Interviewer: The target is a Mop domain-containing protein: MNRLRAVVTQIEGEQNLHIITFDYEGSILKMMGLDLPKGLHVKSHVTLGVKPSHVAIAKNLSGELSYSNQLPAKIVSIENGKLLSNILLHVKGSEVQSFLTLSSSMRMNLQVGDDVTLLMKASELFVMEVEGV

The starting antibody Fv, numbered sequentially along each chain, is: VH: DVQLQQSGAELVRPGASVKLSCKASGYTDTHLYIHWVKQTPVHGLEWIGAINVDTGYTAYSQKFKGKATKTADKSSSTAYMELRSLTSEDSAVYYCTILDFIPPTGGYWGQGTLVTVSS VL: DIVMTQSPKSMSMSVGERVTLSCKASENVDLEISWYQQKPEQSPKLLIYGLAFRHTGVPDRFTGSGSATDFTLTLSSVQAEDLADYYCGQQDGYKVTFGAGTKLELK

Modelled complex:
Amino acid sequence: MNRLRAVVTQIEGEQNLHIITFDYEGSILKMMGLDLPKGLHVKSHVTLGVKPSHVAIAKNLSGELSYSNQLPAKIVSIENGKLLSNILLHVKGSEVQSFLTLSSSMRMNLQVGDDVTLLMKASELFVMEVEGV
Amino acid sequence: DVQLQQSGAELVRPGASVKLSCKASGYTDTHLYIHWVKQTPVHGLEWIGAINVDTGYTAYSQKFKGKATKTADKSSSTAYMELRSLTSEDSAVYYCTILDFIPPTGGYWGQGTLVTVSS
Amino acid sequence: DIVMTQSPKSMSMSVGERVTLSCKASENVDLEISWYQQKPEQSPKLLIYGLAFRHTGVPDRFTGSGSATDFTLTLSSVQAEDLADYYCGQQDGYKVTFGAGTKLELK
């Protein structure tokens, strides 16, 4: 489970649906959730989670992506299995793991030291904990 | 070269409390999450809960709420677990672990602490 | 809570035989499944994480595989040092559940 420490900057809601915006080390992250975690408010310090299988990678793209969360990252290690590739990314003050198919990793020619864009959908990001609650 | 060093074996009487410790060393400056696991021959491995050593946030298995209390000392990278109102059912080996999520910090287990509750 | 069901409970094998251990989740756990080895009088050790990735130092005779709810750990050729209990586990946020384990004994 990947973990990112962030601060809530905005909470927008309509009944149960919420869009929550965070400051993650100067970058903006967005989360879409159906319920608010207990005690969550603007300026709350949180730990956000995302599964490695829900982290995507872009390399040398131009144009626009529908991913709400796009972070500059550097590949620090690659472990290839028979069908899967485990890509370890350095992102600001954290390390983030991405599980890709081996065929995608090979097609993109991913290498240690590559500068890439880390991608996460707002619906795949979740609050693991709220500090002080 | 992550290491988890647990406190020594405990022999205690029913109704007493015991406080177990788990010190982490050789890990990176990422988030440190310590999980506690009970082991008996009957139930195998049972997850008790976890603590974020950096923030003090705790999560508990429903079964162990009220039985176990977790604390941490961030400056020494040490997690503690207090078991209270001990019964013979609490006799077990208790492990601390950094469960598998991101190498090199994940997938490491302490040596275990034997707790024996006897009258 | 997610329930992990392991089978068989135990098995006896000869050195060199192929072994397949089964673990079934009560619901989809994506790729968030791990396998642990525990030798007699030792702590558990991580063998496999993320469905199929071997932890550092794990021999390539150990292979993890599976689908959304049905997972296997395969030993291509059992060695004498593989005498152990084997556990599957899954993690959902902070919550973790383990299977009851499979004991591997050598004939």

Designer: All structures and outcomes here are computed predictions, not measurements.

Interviewer: The first design is heavy Tyr33→Arg/Pro103→Arg. The tyrosine rests against target Arg3, and the proline only grazes target Leu88 and Gln97. What happens?

Designer: It scores above the start and becomes the template. Heavy Arg33 stays against target Arg3, despite their like charges, and forms a salt bridge with Glu129. Heavy Arg103 hydrogen-bonds to the target's Glu95 backbone, and heavy Ile102 gains contact with target Met1, Asn2 and Pro52. These gains seem to outweigh losses elsewhere, including the salt bridge from light Asp30 to target Lys51.

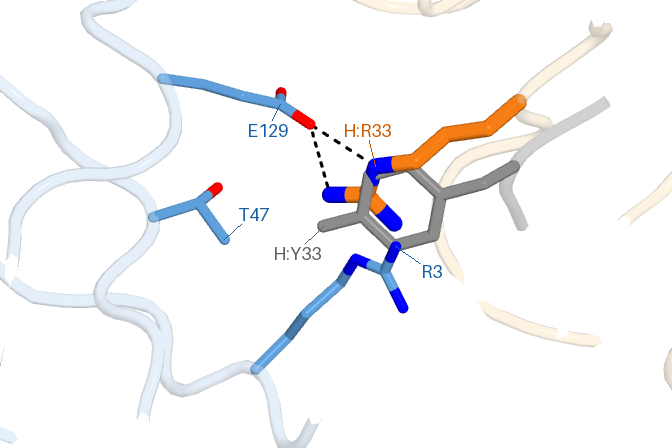
Heavy Tyr33→Arg, with the old side chain gray, the new one orange, and target Arg3, Thr47 and Glu129 blue. Dashes in these pictures mark polar contacts in a single prediction; the discussion ignores those that don't recur across predictions.

Interviewer: Next is heavy Ile102→Asn/light Phe53→Leu. The isoleucine touches target Met1, Asn2, Pro52, Gln97 and Phe99, while the phenylalanine covers target Glu79, Leu84, Asn86 and Phe99.

Designer: That ranks far lower than the template, and the complex cannot be placed reliably. Both old residues meet target Phe99, so disturbed hydrophobic packing there is a plausible cause.

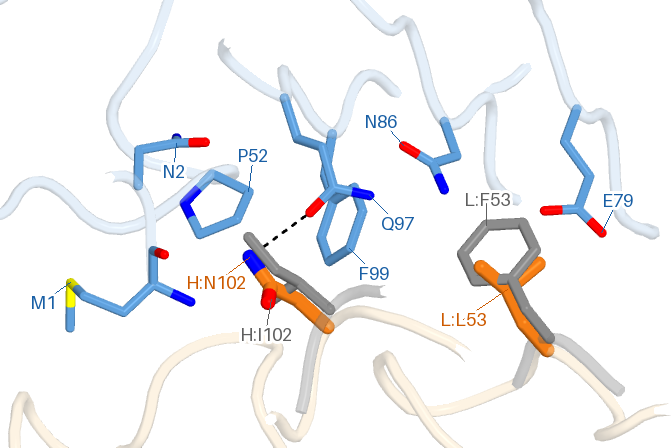
Heavy Ile102→Asn/light Phe53→Leu, with target Pro52, Glu79, Gln97 and Phe99.

Interviewer: What about light Gly50→Lys/Phe53→Asn? The glycine just brushes target Phe99, which the phenylalanine also contacts.

Designer: It scores far below the template, with no trustworthy pose. Lysine may crowd the space that glycine leaves, and asparagine offers little of the ring's nonpolar surface.

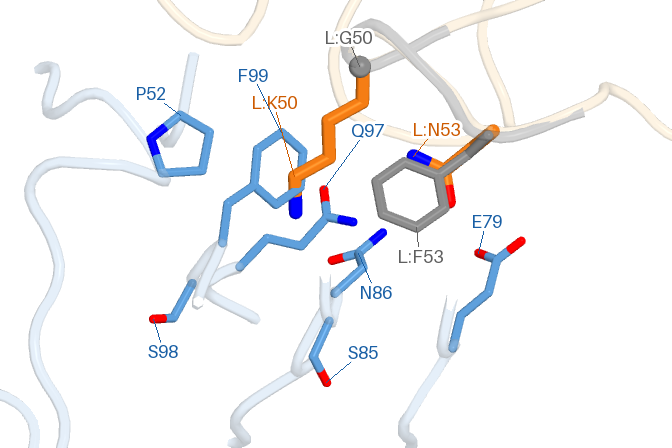
Light Gly50→Lys/Phe53→Asn overlaid on the template's pose, with target Glu79, Asn86 and Phe99.

Interviewer: Take light Glu32→Asp/Tyr49→His. The glutamate hydrogen-bonds to the backbone of target Met1, and the tyrosine to target Glu79.

Designer: Predicted binding is reduced. Light Asp32 has no lasting contact, and light His49 only skims target Asn86 and Gln97. Heavy Ile102 also loses part of its hold, although light Asp30 regains its salt bridge to target Lys51. Both replacements are shorter and probably cannot reach the old partners.

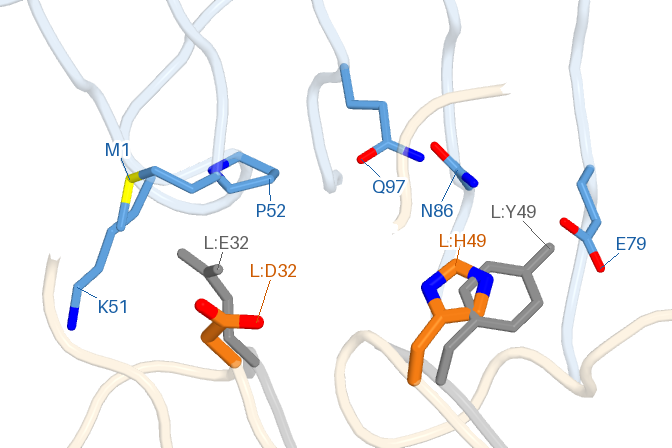
Light Glu32→Asp/Tyr49→His, with target Met1, Glu79, Asn86 and Gln97.

Interviewer: And heavy Arg103→Pro/light Glu32→Ala? The old residues bond to the target backbone at Glu95 and Met1, respectively.

Designer: This ranks far lower, and its pose is uncertain. Neither new side chain can form a hydrogen bond, which suggests that at least one of those backbone links matters.

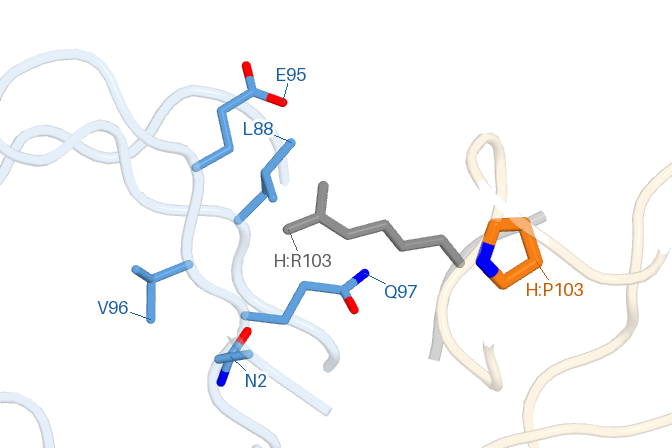
Heavy Arg103→Pro, with target Asn2, Glu95 and Gln97.

Interviewer: Light Tyr94→Asn comes alone. The tyrosine lies against target Glu129.

Designer: It ranks higher and is the new template. Light Asn94 hydrogen-bonds to the backbone of target Met128, and heavy Arg103 settles against target Gln97. A short amide appears to suit this exposed stretch of strand better than a bulky ring does.

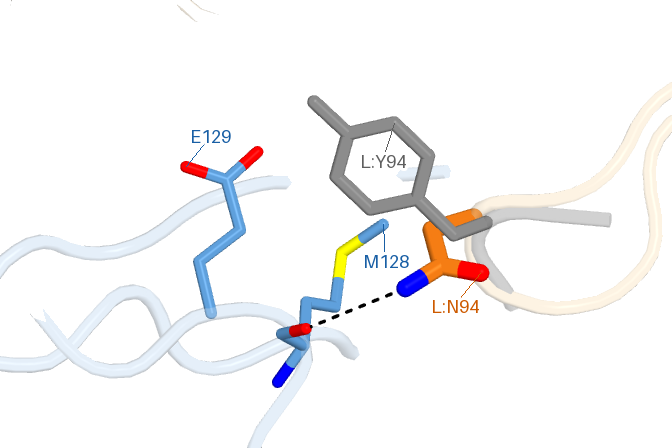
Light Tyr94→Asn, with target Met128 and Glu129.

Interviewer: How does heavy Arg33→Lys/light Leu31→Val fare? The arginine contacts target Arg3 and Glu129, and the leucine meets target Phe99.

Designer: It scores far below the template. Lysine keeps the salt bridge to target Glu129 but loses the Arg3 contact, while valine still touches Phe99. Charge alone may not replace arginine's flat guanidinium group, or valine may fill its space less well. The pair doesn't separate these possibilities.

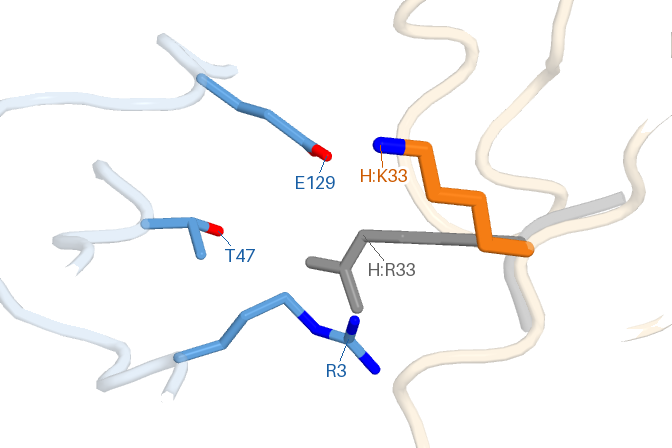
Heavy Arg33→Lys, with target Arg3, Thr47 and Glu129.

Interviewer: Now heavy Thr55→Glu/light Asn94→Glu. The threonine sits against target Glu131, and the asparagine bonds to the target's Met128 backbone.

Designer: Predicted binding is greatly reduced, with no dependable pose. Both edits bring negative charge toward the target segment carrying Glu129 and Glu131, so repulsion is a reasonable guess.

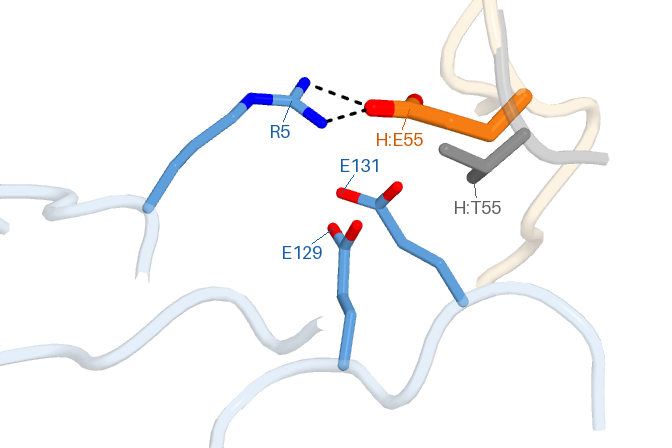
Heavy Thr55→Glu, with target Arg5, Glu129 and Glu131.

Interviewer: What of heavy Arg33→Pro/light Tyr49→His? The arginine pairs with target Glu129, and the tyrosine with target Glu79.

Designer: It ranks lower. Proline makes only faint contact with target Arg3, and histidine with Glu79 and Asn86. Light Asn94 trades its bond to target Met128 for one to Arg3. New hydrogen bonds elsewhere apparently fail to repay the lost salt bridge and tyrosine bond.

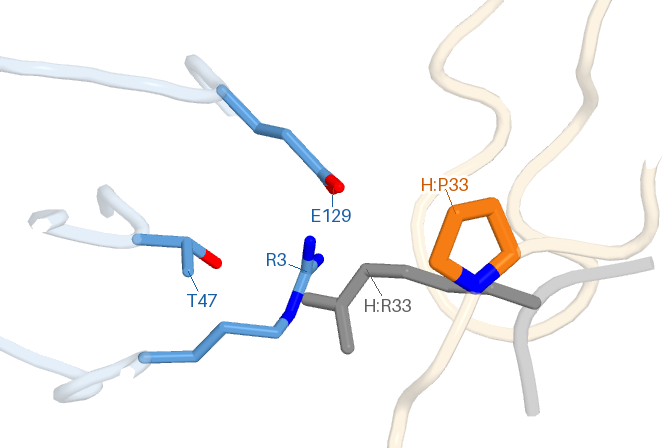
Heavy Arg33→Pro, with target Arg3, Thr47 and Glu129.

Interviewer: Heavy Thr55→Lys changes only the threonine beside target Glu131. How does it compare?

Designer: It scores below the template. The lysine forms a salt bridge with target Glu131, and heavy Asp54 gains one with target Arg5. However, the lysine also presses close to that positive arginine, and heavy Asn52 and Tyr57 lose their hydrogen bonds to target Glu129 and Met128. The new charge pairs seem to cost more than they bring.

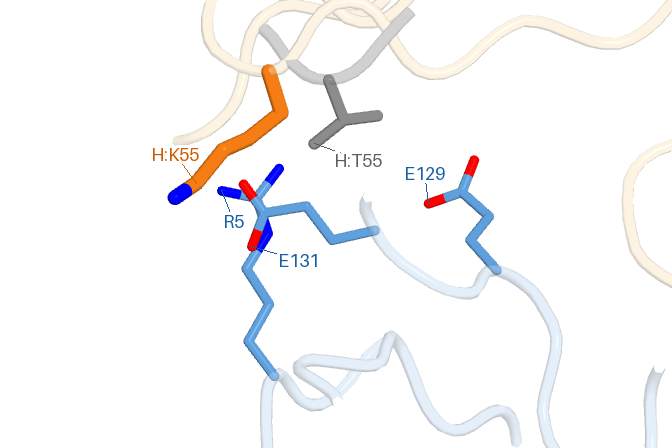
Heavy Thr55→Lys, with target Arg5, Glu129 and Glu131.

Interviewer: Consider heavy Ile102→Pro/light Asn94→Glu. The isoleucine nestles among target Met1, Asn2, Pro52, Gln97 and Phe99, and the asparagine holds the target's Met128 backbone.

Designer: That ranks far lower. Proline retains only the contact with target Gln97, and glutamate hardly reaches Met128. Heavy Arg103 also lets go of target Glu95 and Gln97. Proline may reshape the loop, though the lost bond at light 94 could contribute too.

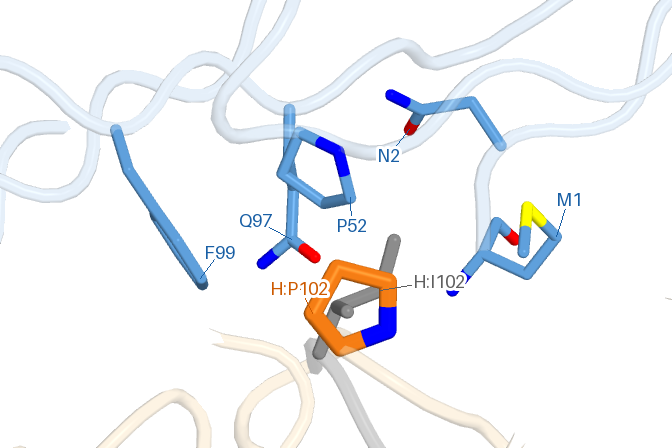
Heavy Ile102→Pro, with target Met1, Pro52, Gln97 and Phe99.

Interviewer: And light Gly93→Glu/Asn94→Gln? The glycine lightly contacts target Met1, Phe126 and Met128, beside the asparagine's backbone bond.

Designer: Predicted binding is reduced. Light Glu93 leans on target Phe126, and light Gln94 keeps the bond to target Met128 while adding packing. Heavy Arg103 loses contact with target Gln97, but the contacts don't clearly explain the drop.

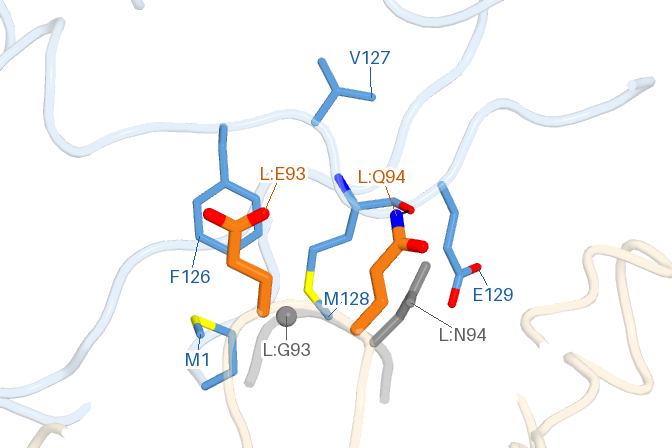
Light Gly93→Glu/Asn94→Gln, with target Met1, Phe126 and Met128.

Interviewer: Next comes heavy Ile102→Met/light Phe53→Leu. Both old residues touch target Phe99, with the isoleucine extending to Met1 and Asn2, and the ring to Glu79, Leu84, Ser85 and Asn86.

Designer: It scores far below the template. Methionine keeps target Pro52, Phe99 and the backbone bond with Gln97, but loses Met1 and Asn2. Leucine reaches only target Asn86 and Phe99. Both replacements are hydrophobic, so shape probably matters at one or both sites.

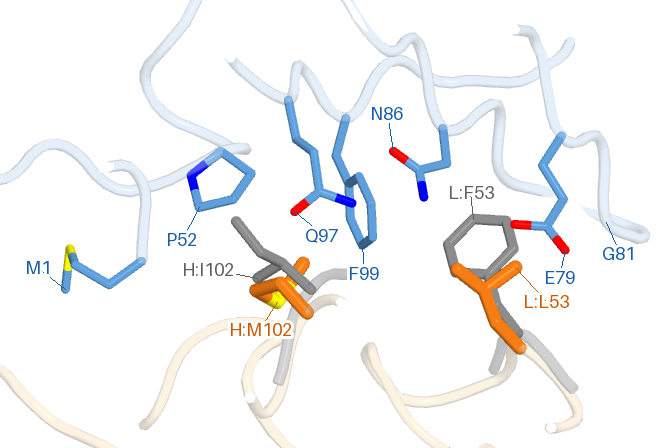
Heavy Ile102→Met/light Phe53→Leu, with target Pro52, Asn86, Gln97 and Phe99.

Interviewer: What happens with heavy Arg33→Ser/light Leu31→Asn? The arginine spans target Arg3 and Glu129, and the leucine rests on target Phe99.

Designer: Predicted binding is sharply reduced. Serine scarcely reaches either partner, while asparagine remains against target Phe99. The missing salt bridge, a polar group beside an aromatic ring, or both may be responsible, despite a new salt bridge from light Asp92 to target Lys51.

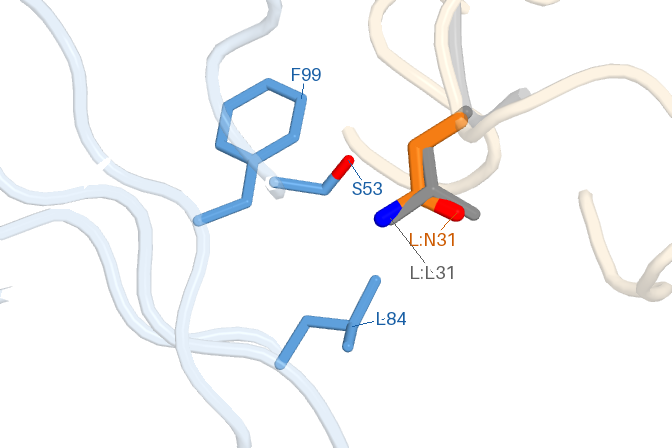
Light Leu31→Asn, with target Ser53, Leu84 and Phe99.

Interviewer: Then heavy Tyr57→Glu/light Gly50→Thr. The tyrosine bonds to the target's Met128 backbone and lies along Glu129. The glycine grazes target Leu84 and Phe99.

Designer: It ranks far lower, and the pose is too uncertain to read. Glutamate could repel target Glu129, and threonine may not fit where glycine does.

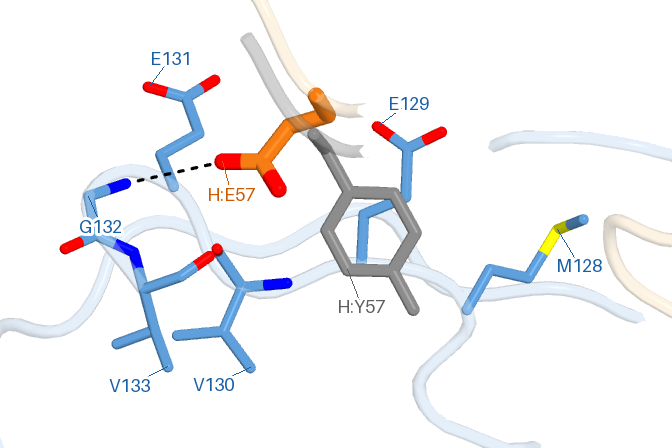
Heavy Tyr57→Glu, with target Met128, Glu129 and Glu131.

Interviewer: How about heavy Ile102→Thr/light Leu31→Phe? The isoleucine occupies the site around target Met1, Pro52 and Gln97, and both old residues touch target Phe99.

Designer: Predicted binding is improved, and this becomes the template. Heavy Thr102 keeps target Pro52, Phe99 and the backbone bond with Gln97, adding hydrogen bonds to Gln97 and the Met1 backbone. Light Phe31 spreads across target Ser53, Leu84 and Phe99, and heavy Arg103 gains a bond to target Asn2. Threonine branches like isoleucine but carries a hydroxyl, which may suit this partly polar site. The larger ring could equally account for the gain.

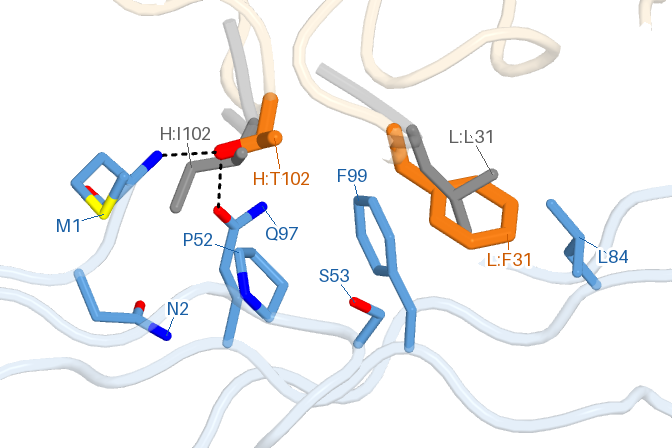
Heavy Ile102→Thr/light Leu31→Phe, with target Met1, Ser53, Leu84, Gln97 and Phe99.

Interviewer: And heavy Asp29→Phe/light Leu51→Ala? Neither old residue makes consistent contact with the target.

Designer: It scores above the template, so both edits are kept. Neither new residue makes consistent contact either, which leaves the gain unexplained. An indirect effect on loop shape is possible.

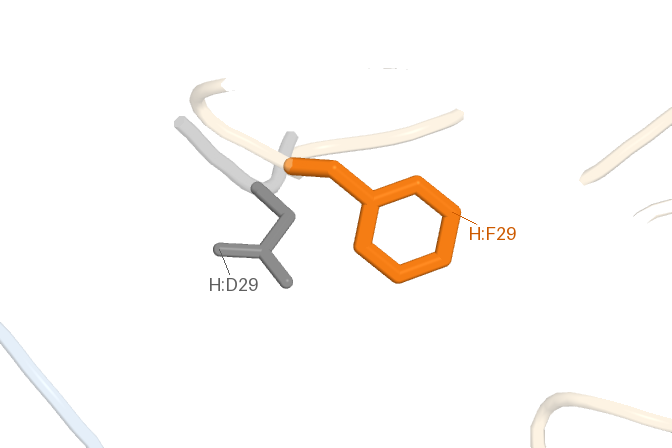
Heavy Asp29→Phe, with no target residue near enough to draw.

Interviewer: Which design is best overall?

Designer: That one, which ranks far higher than the start and has a confidently predicted interface. It carries heavy Asp29→Phe/Tyr33→Arg/Ile102→Thr/Pro103→Arg and light Leu31→Phe/Leu51→Ala/Tyr94→Asn.

Its sequence is: VH: DVQLQQSGAELVRPGASVKLSCKASGYTFTHLRIHWVKQTPVHGLEWIGAINVDTGYTAYSQKFKGKATKTADKSSSTAYMELRSLTSEDSAVYYCTILDFTRPTGGYWGQGTLVTVSS VL: DIVMTQSPKSMSMSVGERVTLSCKASENVDFEISWYQQKPEQSPKLLIYGAAFRHTGVPDRFTGSGSATDFTLTLSSVQAEDLADYYCGQQDGNKVTFGAGTKLELK

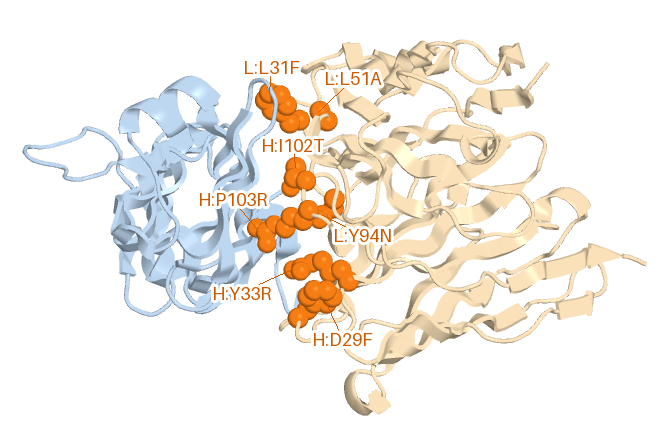
The whole final complex, with the target pale blue, the binder pale orange, and side chains that differ from the start as orange spheres.

Interviewer: So what does this target want from a binder?

Designer: The predictions favor aromatic cover over target Leu84 and Phe99, supplied by light Phe31 and Phe53. Beside that patch, they favor a branched residue at heavy 102, with threonine offering both packing and hydrogen bonds.

They also favor side chains that reach the target's backbone: heavy Arg103 to Glu95, light Glu32 to Met1, and light Asn94 and heavy Tyr57 to Met128. Heavy Arg33 supplies a salt bridge to target Glu129, and light Tyr49 a hydrogen bond to target Glu79. Most of these preferences rest on paired edits. Only asparagine over tyrosine at light 94 and threonine over lysine at heavy 55 are isolated.

With that caution, the predictions favor keeping glycine at light 50 and avoiding smaller side chains at light 31, 32, 49 and 53 or heavy 33. They also disfavor proline at heavy 102 or 103, and added acids near target Glu129 and Glu131. Even a complementary charge can rank lower when it sits beside a like charge and displaces existing hydrogen bonds.